Client: How does my starting nanobody sit on its target, an archaeal TATA-box-binding protein?

Target: MKRINFRIENIVASANLGMELDLYTLGKKLANVEYEPEQFPGAILKLRNPRASLLLFKNGKIICTGCRTEKEVRKAINQAVAILRKAQKK

Starting nanobody: DVQLQASGGGSVQAGGSLRLSCVASQNILYMLAMGWYRQVPGSQRERVALIAKDDIDYAGSVEGRFTISRDNAKNSIYLQMNNLKPEDSAVYYCRAYRYDSYWGQGTQVTVSS

Folding the sequences together gives this model.
């Protein structure tokens, strides 16, 4: 019997950052964050490396899509946390 | 590139029900979110319902009457619309978010009193 090859096409992950997010301020400060609450109740953060999109909620819950490996998911979430903490320091 | 095909609109009397369908050209499991919007002539499109993983959000005007759902095997999302009112008359559009967002063609819903 021949080996069956497979490929992970996408990973959808969720996480809780353990902090509240000021979506209005994030959307104002960060060019890669889109926040239009009348059209979408969360903010969308776009990352390029890895290429991923993250849905951000005020309570600190996030949903990440676009990664193909767990390593990429970790990298994307870590980048998001760093970006968000920096933008909310003030 | 994501293509979306919405269907299921039609005419119904107030109190009636309709079910809208939206078929995606890519696996809907890859989407950050999907949902339904509606537009009456002369107004901006307004959000009706969104689904992101297990999180569902409804506009207040439809909560309790409309239900969004998905069928991964059919690569589709649905909007079950119950207890329809004349103010629900609009063109309904499905939308998908991945890295960018994409809109489907509209499907007309007309509710007569």
């Amino acid at each position: 019997m021949k080996r069956i090859n497979f490929r992970i096409e996408n990973i959808v992950a969720s996480a809780n950052l353990g902090m509240e997010l000021d979506l209005y301020t994030l959307g104002k400060k960060l060019a890669n964050v889109e926040y239009e609450p009348e059209q979408f109740p969360g903010a969308i953060l776009k990352l390029r490396n890895p290429r991923a999109s993250l849905l951000l909620f005020k309570n600190g819950k996030i949903i990440c899509t676009g990664c193909r490996t767990e390593k990429e998911v970790r990298k994307a979430i870590n980048q998001a946390v760093a970006i968000l903490r920096k933008a909310q320091k003030k | 590139d994501v293509q979306l095909q919405a269907s299921g609109g039609g005419s119904v009397q107030a109190g009636g029900s309709l079910r809208l369908s939206c078929v995606a050209s890519q696996n809907i499991l890859y989407m950050l979110a999907m949902g339904w919007y509606r537009q009456v002539p002369g107004s901006q499109r307004e959000r009706v319902a969104l689904i992101a993983k297990d999180d569902i959000d409804y506009a207040g005007s439809v909560e309790g009457r409309f239900t969004i759902s998905r069928d991964n095997a059919k690569n589709s999302i649905y909007l079950q619309m119950n207890n329809l009112k004349p103010e629900d008359s609009a063109v309904y559009y499905c939308r998908a978010y991945r890295y960018d967002s994409y809109w489907g063609q509209g499907t007309q819903v007309t509710v007569s009193s």

Consultant: Structures and effects on binding are all computed here, not measured, and numbering is sequential along each chain. CDR1 lays Leu32 on the target's strands around Leu55 and Ile63, while Tyr30 hydrogen-bonds to the target's Thr65 through the backbone. In CDR2, Leu50 meets target Phe40 and Pro41, and Asp55 pairs with target Lys61. CDR3 puts Tyr97 against target Phe40 and Ile44, with Tyr99 and Asp100 at target Lys46. Framework residues Tyr37 and Arg45 hold the target's Gln39.

Client: Is p.Ala52Thr/p.Tyr99His expected to enhance or reduce affinity?

Consultant: Expected to reduce it, so the start remains the running best. Ala52 in CDR2 only grazes target Leu55 and Ile63, whereas Tyr99 rests on target Lys46, Arg51 and Ala52 and hydrogen-bonds to the backbone of target Leu47. The mutant has no reliable docking position, and the blame cannot be divided.

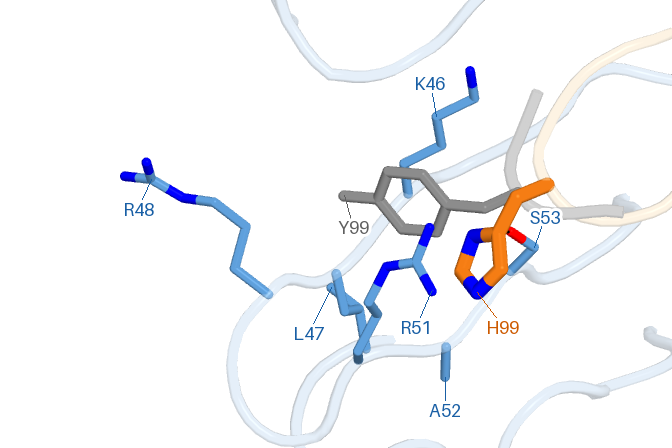
The p.Tyr99His edit near target Lys46, Leu47 and Arg51, with the old side chain gray, the new one orange and target residues blue. These views use one predicted model apiece and draw its polar contacts as dashes; the text counts only contacts that most of the models share.

Client: Tell me whether p.Asp100Asn improves affinity.

Consultant: No, predicted affinity is steady, and Asp100 stays. Its salt bridge to target Lys46 dwindles to a faint touch with the neutral amide, suggesting that this charge pair contributes little.

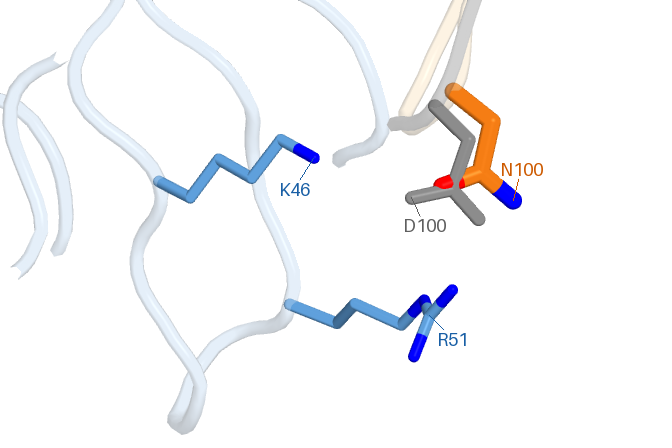
The p.Asp100Asn edit with target Lys46 and Arg51.

Client: Would p.Asp55Tyr be a step backward?

Consultant: No, a predicted step forward, and the new running best. This CDR2 position trades its salt bridge with target Lys61 for packing against target Pro41 and Phe57. Covering those nonpolar rings probably repays the lost charge pair.

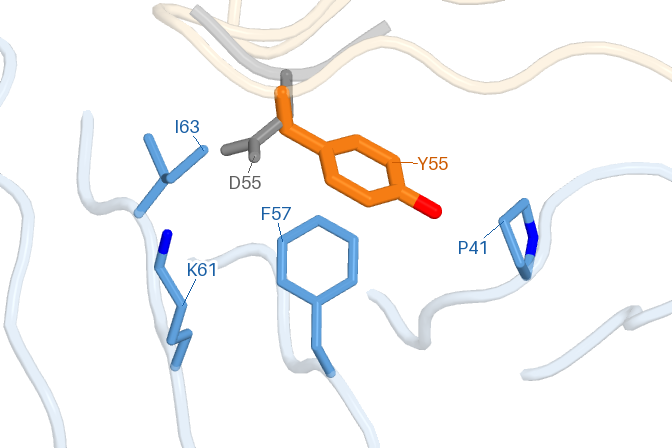
The p.Asp55Tyr edit with target Pro41, Phe57 and Lys61.

Client: Say we engineer in p.Leu32Ile. Gain, loss or no real change?

Consultant: A predicted loss. Isoleucine keeps target Ser53, Leu54, Leu55 and Thr65 but lets go of Ile44 and Ile63. A new backbone hydrogen bond from binder Leu29 to target Asn10 does not compensate. Branching nearer the backbone seems to fit this patch less well.

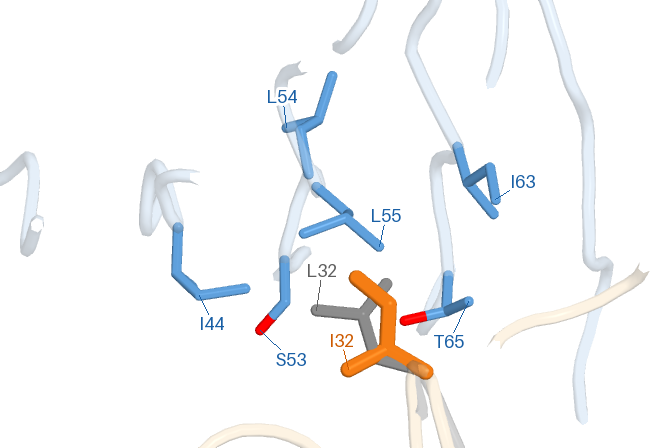
The p.Leu32Ile edit with target Ile44, Leu55 and Ile63.

Client: Should p.Leu32Val/p.Tyr55Thr strengthen or weaken binding?

Consultant: It is expected to weaken it greatly, and no dependable pose emerges. Both side chains shrink, plausibly uncovering the strands beneath Leu32 and the target's Pro41 and Phe57 beside Tyr55. Either edit could be responsible.

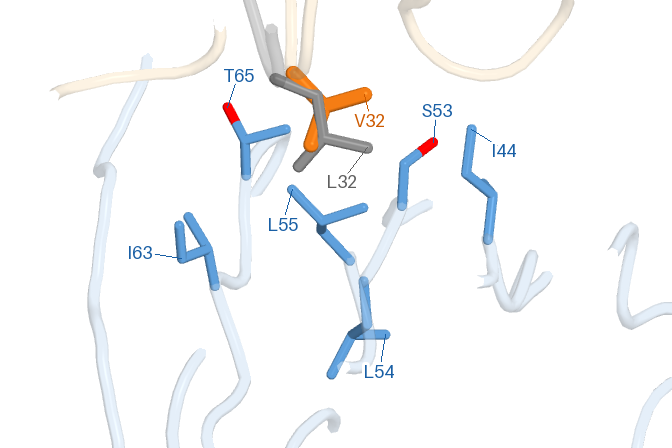
The p.Leu32Val edit with target Ser53, Leu55 and Ile63.

Client: Does p.Tyr99Thr improve affinity?

Consultant: No, predicted affinity drops sharply, and the binder cannot be placed with confidence. Threonine is probably too short to replace the ring lying against target Lys46, Arg51 and Ala52.

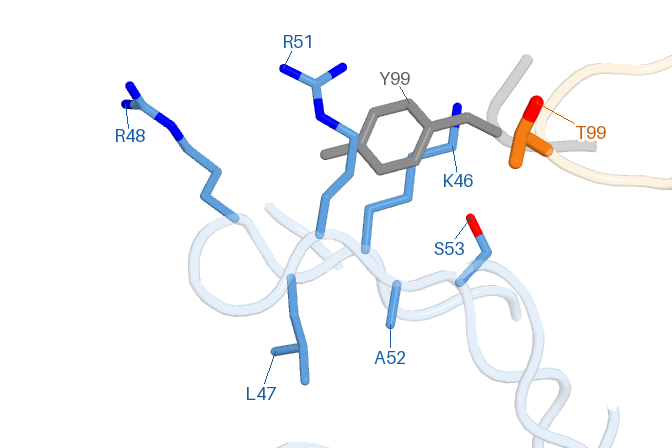
The p.Tyr99Thr edit with target Lys46, Arg51 and Ala52.

Client: Would p.Tyr97Asn set the binder back?

Consultant: Yes, modelled binding worsens greatly. Tyr97 packs against target Ile44, while asparagine merely brushes Ile44 and Phe40. A small polar amide is likely a poor cover for that greasy surface.

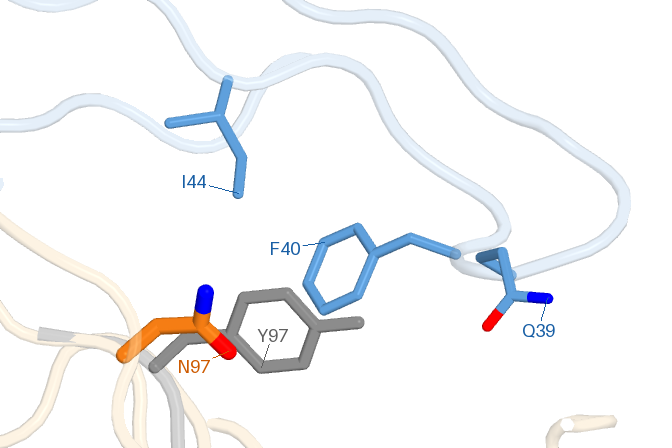
The p.Tyr97Asn edit with target Phe40 and Ile44.

Client: Suppose we introduce p.Ala52Tyr. Gain, loss or neither?

Consultant: A computed loss. Where alanine hardly reaches the target, tyrosine meets its Phe40, Pro41, Leu55 and Phe57. But binder Tyr55 loses target Phe57, and binder Lys53 loses target Ser14, so the added ring may crowd its neighbors.

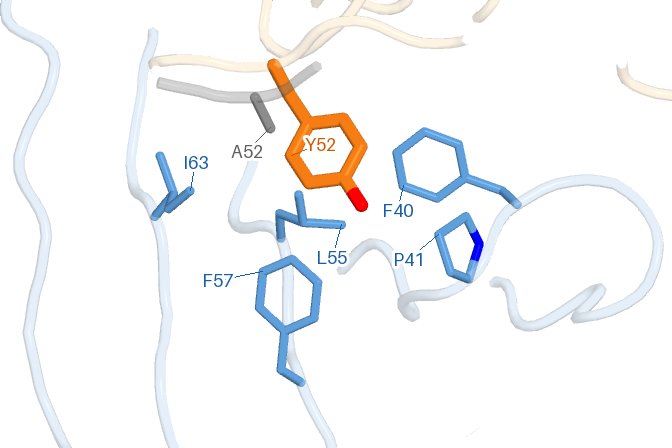
The p.Ala52Tyr edit with target Phe40, Pro41, Leu55 and Phe57.

Client: Is p.Tyr99Gln likely to raise or lower affinity?

Consultant: Expected to lower it greatly. Glutamine keeps the backbone bond to target Lys46, touches Arg51 and hydrogen-bonds to Ser53, but no longer packs against Lys46 or Ala52. Backbone bonds from binder Tyr30 to target Thr65 and binder Arg98 to target Ser53 also vanish, so the ring may brace the wider interface.

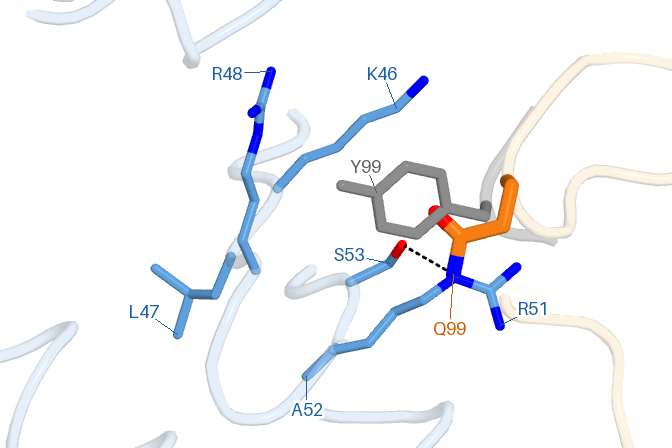
The p.Tyr99Gln edit with target Lys46, Arg51 and Ser53.

Client: Can p.Ala33Leu improve affinity?

Consultant: Yes, predicted affinity improves, making this the running best. The longer CDR1 side chain keeps target Phe40 and reaches Leu55, probably filling a hydrophobic gap. Binder Lys53 also shifts from target Ser14 to Val12 and Ile63, and binder Asp54 gains a backbone bond to target Lys61.

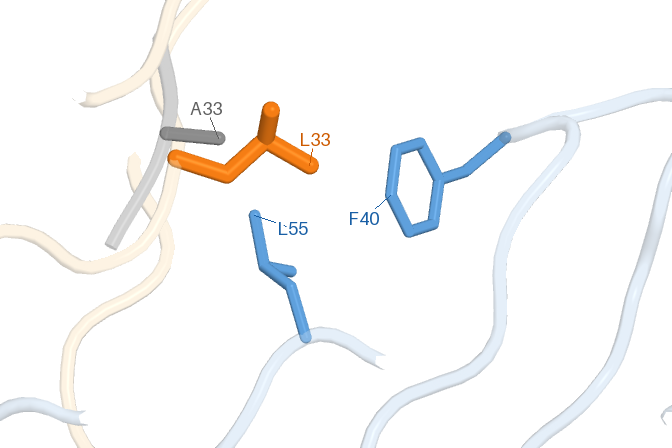
The p.Ala33Leu edit with target Phe40 and Leu55.

Client: Is p.Tyr55Phe a backward step?

Consultant: Yes, predicted binding worsens. Both rings now lie against target Phe40 and Phe57, so the contacts do not explain why the hydroxyl is preferred.

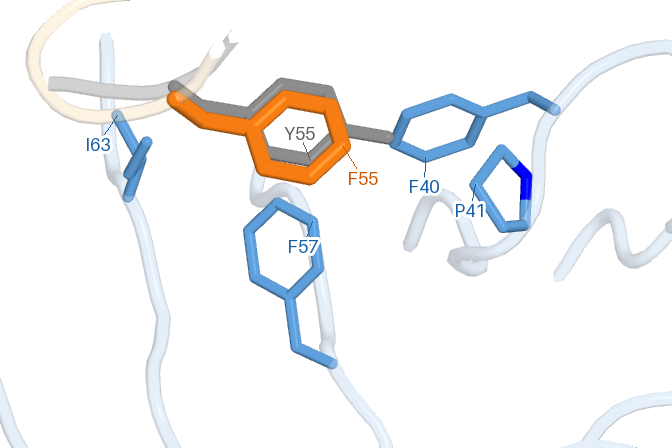
The p.Tyr55Phe edit with target Phe40 and Phe57.

Client: Say we make p.Lys53Asp/p.Asp54Ser. Gain, loss or no real change?

Consultant: A large predicted loss. In CDR2, Asp53 keeps target Val12 but misses Ile63, perhaps lacking lysine's long hydrocarbon stem. Ser54 drops the backbone bond to target Lys61 and finds no lasting partner. Binder Tyr30 loses its bond to target Thr65 too. Neither edit can be singled out.

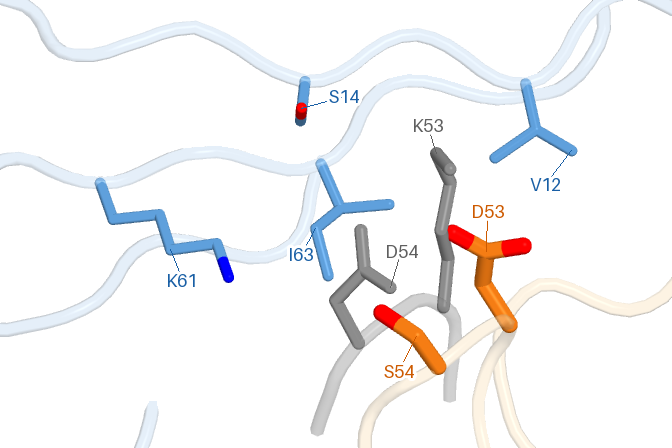
The p.Lys53Asp/p.Asp54Ser edits with target Val12, Lys61 and Ile63.

Client: Is p.Tyr30Ser/p.Tyr99Trp expected to help or hurt affinity?

Consultant: Expected to hurt. Ser30 retains target Asn10 and the backbone bond to Thr65, but loses Glu9. Trp99 stays on target Lys46 and Arg51 and packs against Leu47 and Arg48, giving up Ala52 and the hydrogen bond to Leu47. The cost could come from either site.

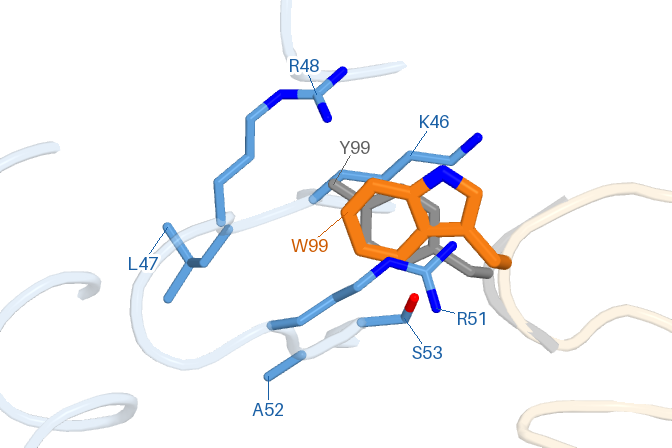
The p.Tyr99Trp edit with target Lys46, Leu47, Arg48 and Arg51.

Client: Tell me whether p.Leu29Ser/p.Tyr99Phe improves affinity.

Consultant: Yes, modelled affinity improves, and both edits join the running best. Position 29 in CDR1 only skims target Asn10 and Val12 either way. Phe99 keeps target Arg51, Ala52 and the backbone bond to Lys46, exchanging Lys46 packing and the Leu47 bond for contact with Gly66. Binder Arg98 gains a hydrogen bond to target Asn10, and binder Asp54 swaps its backbone bond to target Lys61 for a salt bridge. This mutant alone cannot apportion the credit.

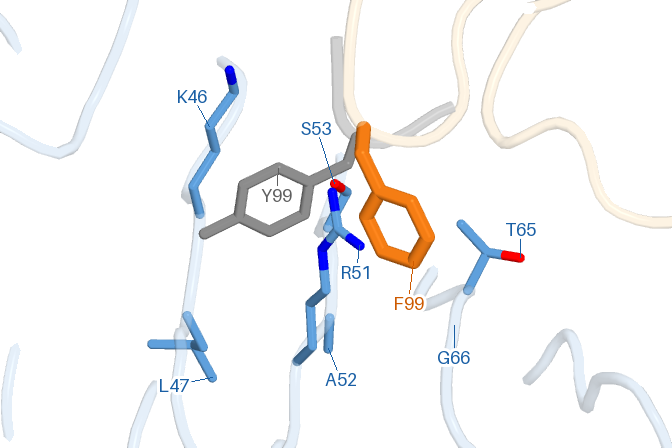
The p.Tyr99Phe edit with target Arg51, Ala52 and Gly66.

Client: Would p.Phe99Pro be a step backward?

Consultant: Yes, predicted binding worsens greatly. Proline touches only target Ser53 and, having no amide hydrogen, cannot donate a backbone bond, which may explain losing Lys46. Binder Tyr30 and Leu32 lose target Thr65 and Leu54 respectively, and binder Asp54 reverts from salt bridge to backbone bond.

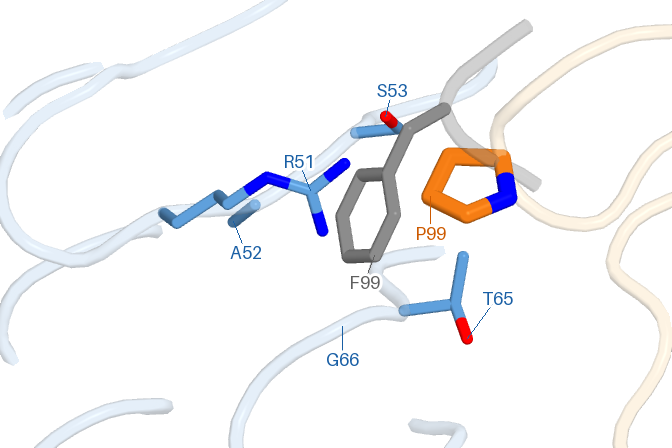
The p.Phe99Pro edit with target Arg51, Ser53 and Gly66.

Client: Suppose we put in p.Leu32Glu. Gain, loss or neither?

Consultant: A large computed loss, with no credible pose. Leucine nestles among the target's Ser53 to Leu55 and Ile63 to Thr65. Burying a carboxylate on that uncharged patch would probably cost too much hydration.

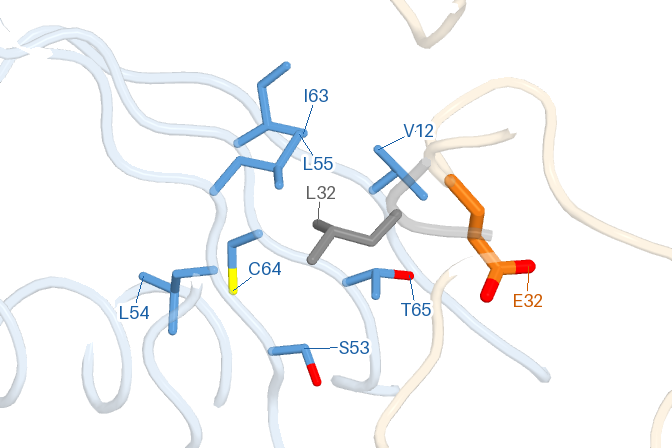
The p.Leu32Glu edit laid onto the earlier design's pose, with target Leu55, Ile63 and Thr65.

Client: Should p.Phe99Tyr enhance or reduce affinity?

Consultant: Expected to reduce it. Tyrosine regains target Lys46 packing and the Leu47 bond, and binder Leu33 touches target Leu55 again. However, the target's Gly66 contact goes, along with the Asp54 salt bridge and binder Arg98's bond to target Asn10. With Ser29 unchanged, this isolates a preference for phenylalanine, perhaps because the ring seats differently without its hydroxyl.

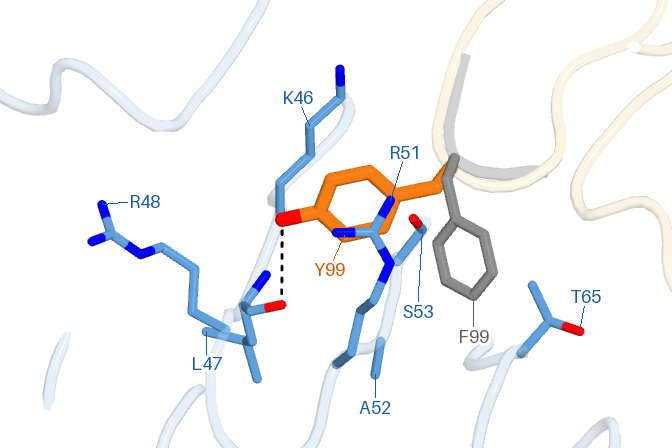
The p.Phe99Tyr edit with target Lys46, Leu47 and Arg51.

Client: Does p.Leu50Phe/p.Phe99Gln improve affinity?

Consultant: No, predicted affinity falls steeply. Phe50 adds target Pro41 and Phe57 to Phe40, and binder Arg47 reaches Pro41, but Gln99 keeps only its backbone bond to target Lys46. Binder Leu32, Asp57 and Arg98 lose target Leu54, Pro41 and the Asn10 bond respectively. Glutamine's earlier showing makes it the suspect, though Phe50 is untested alone.

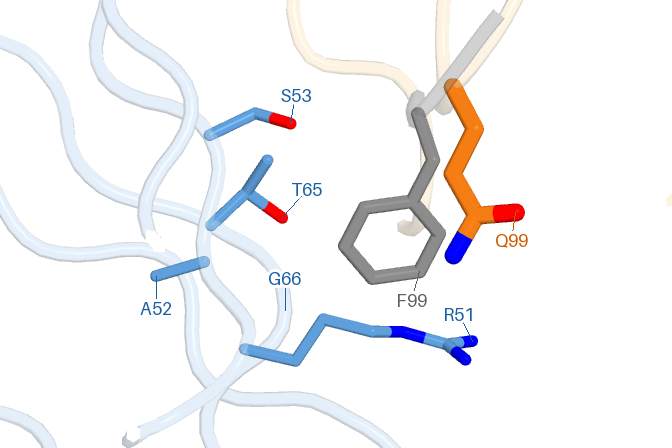
The p.Phe99Gln edit with target Arg51, Ala52 and Gly66.

Client: Which design comes out best overall?

Consultant: The one carrying p.Leu29Ser/p.Ala33Leu/p.Asp55Tyr/p.Tyr99Phe. It is predicted to bind far better than the start, with a confidently modelled interface.

Final nanobody: DVQLQASGGGSVQAGGSLRLSCVASQNISYMLLMGWYRQVPGSQRERVALIAKDYIDYAGSVEGRFTISRDNAKNSIYLQMNNLKPEDSAVYYCRAYRFDSYWGQGTQVTVSS

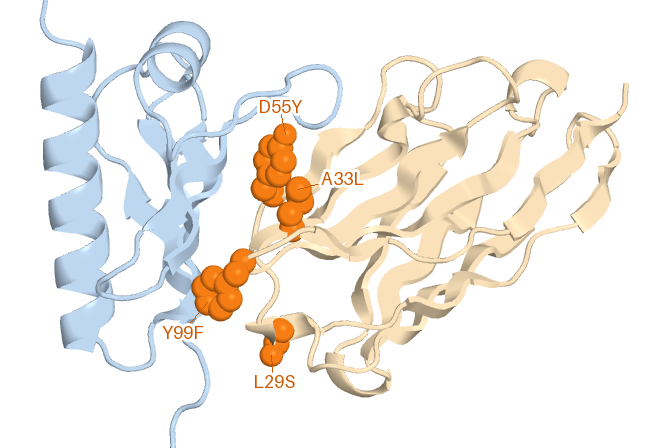
The whole final complex, with the target pale blue, the binder pale orange and side chains that differ from the start as orange spheres.

Client: What does this target want from a binder?

Consultant: The predictions favor well-fitted hydrophobic cover for its strands and the Phe40 loop. That means leucine at binder position 32 over target Leu55 and Ile63, leucine at 33 against Phe40, and tyrosine at 55 against Phe40 and Phe57. In CDR3 they favor tyrosine at 97 on target Ile44, and phenylalanine at 99 beside target Arg51, Ala52 and Gly66, with its backbone bonded to Lys46. Binder Lys53 and Asp54 are worth keeping as a pair, while the charge at 100 seems dispensable.

They disfavor charge or early branching at 32, a bulky ring at 52, a small polar residue at 97, and nonaromatic residues at 99. Extra contacts at one position appear to help only when the neighbors stay well seated.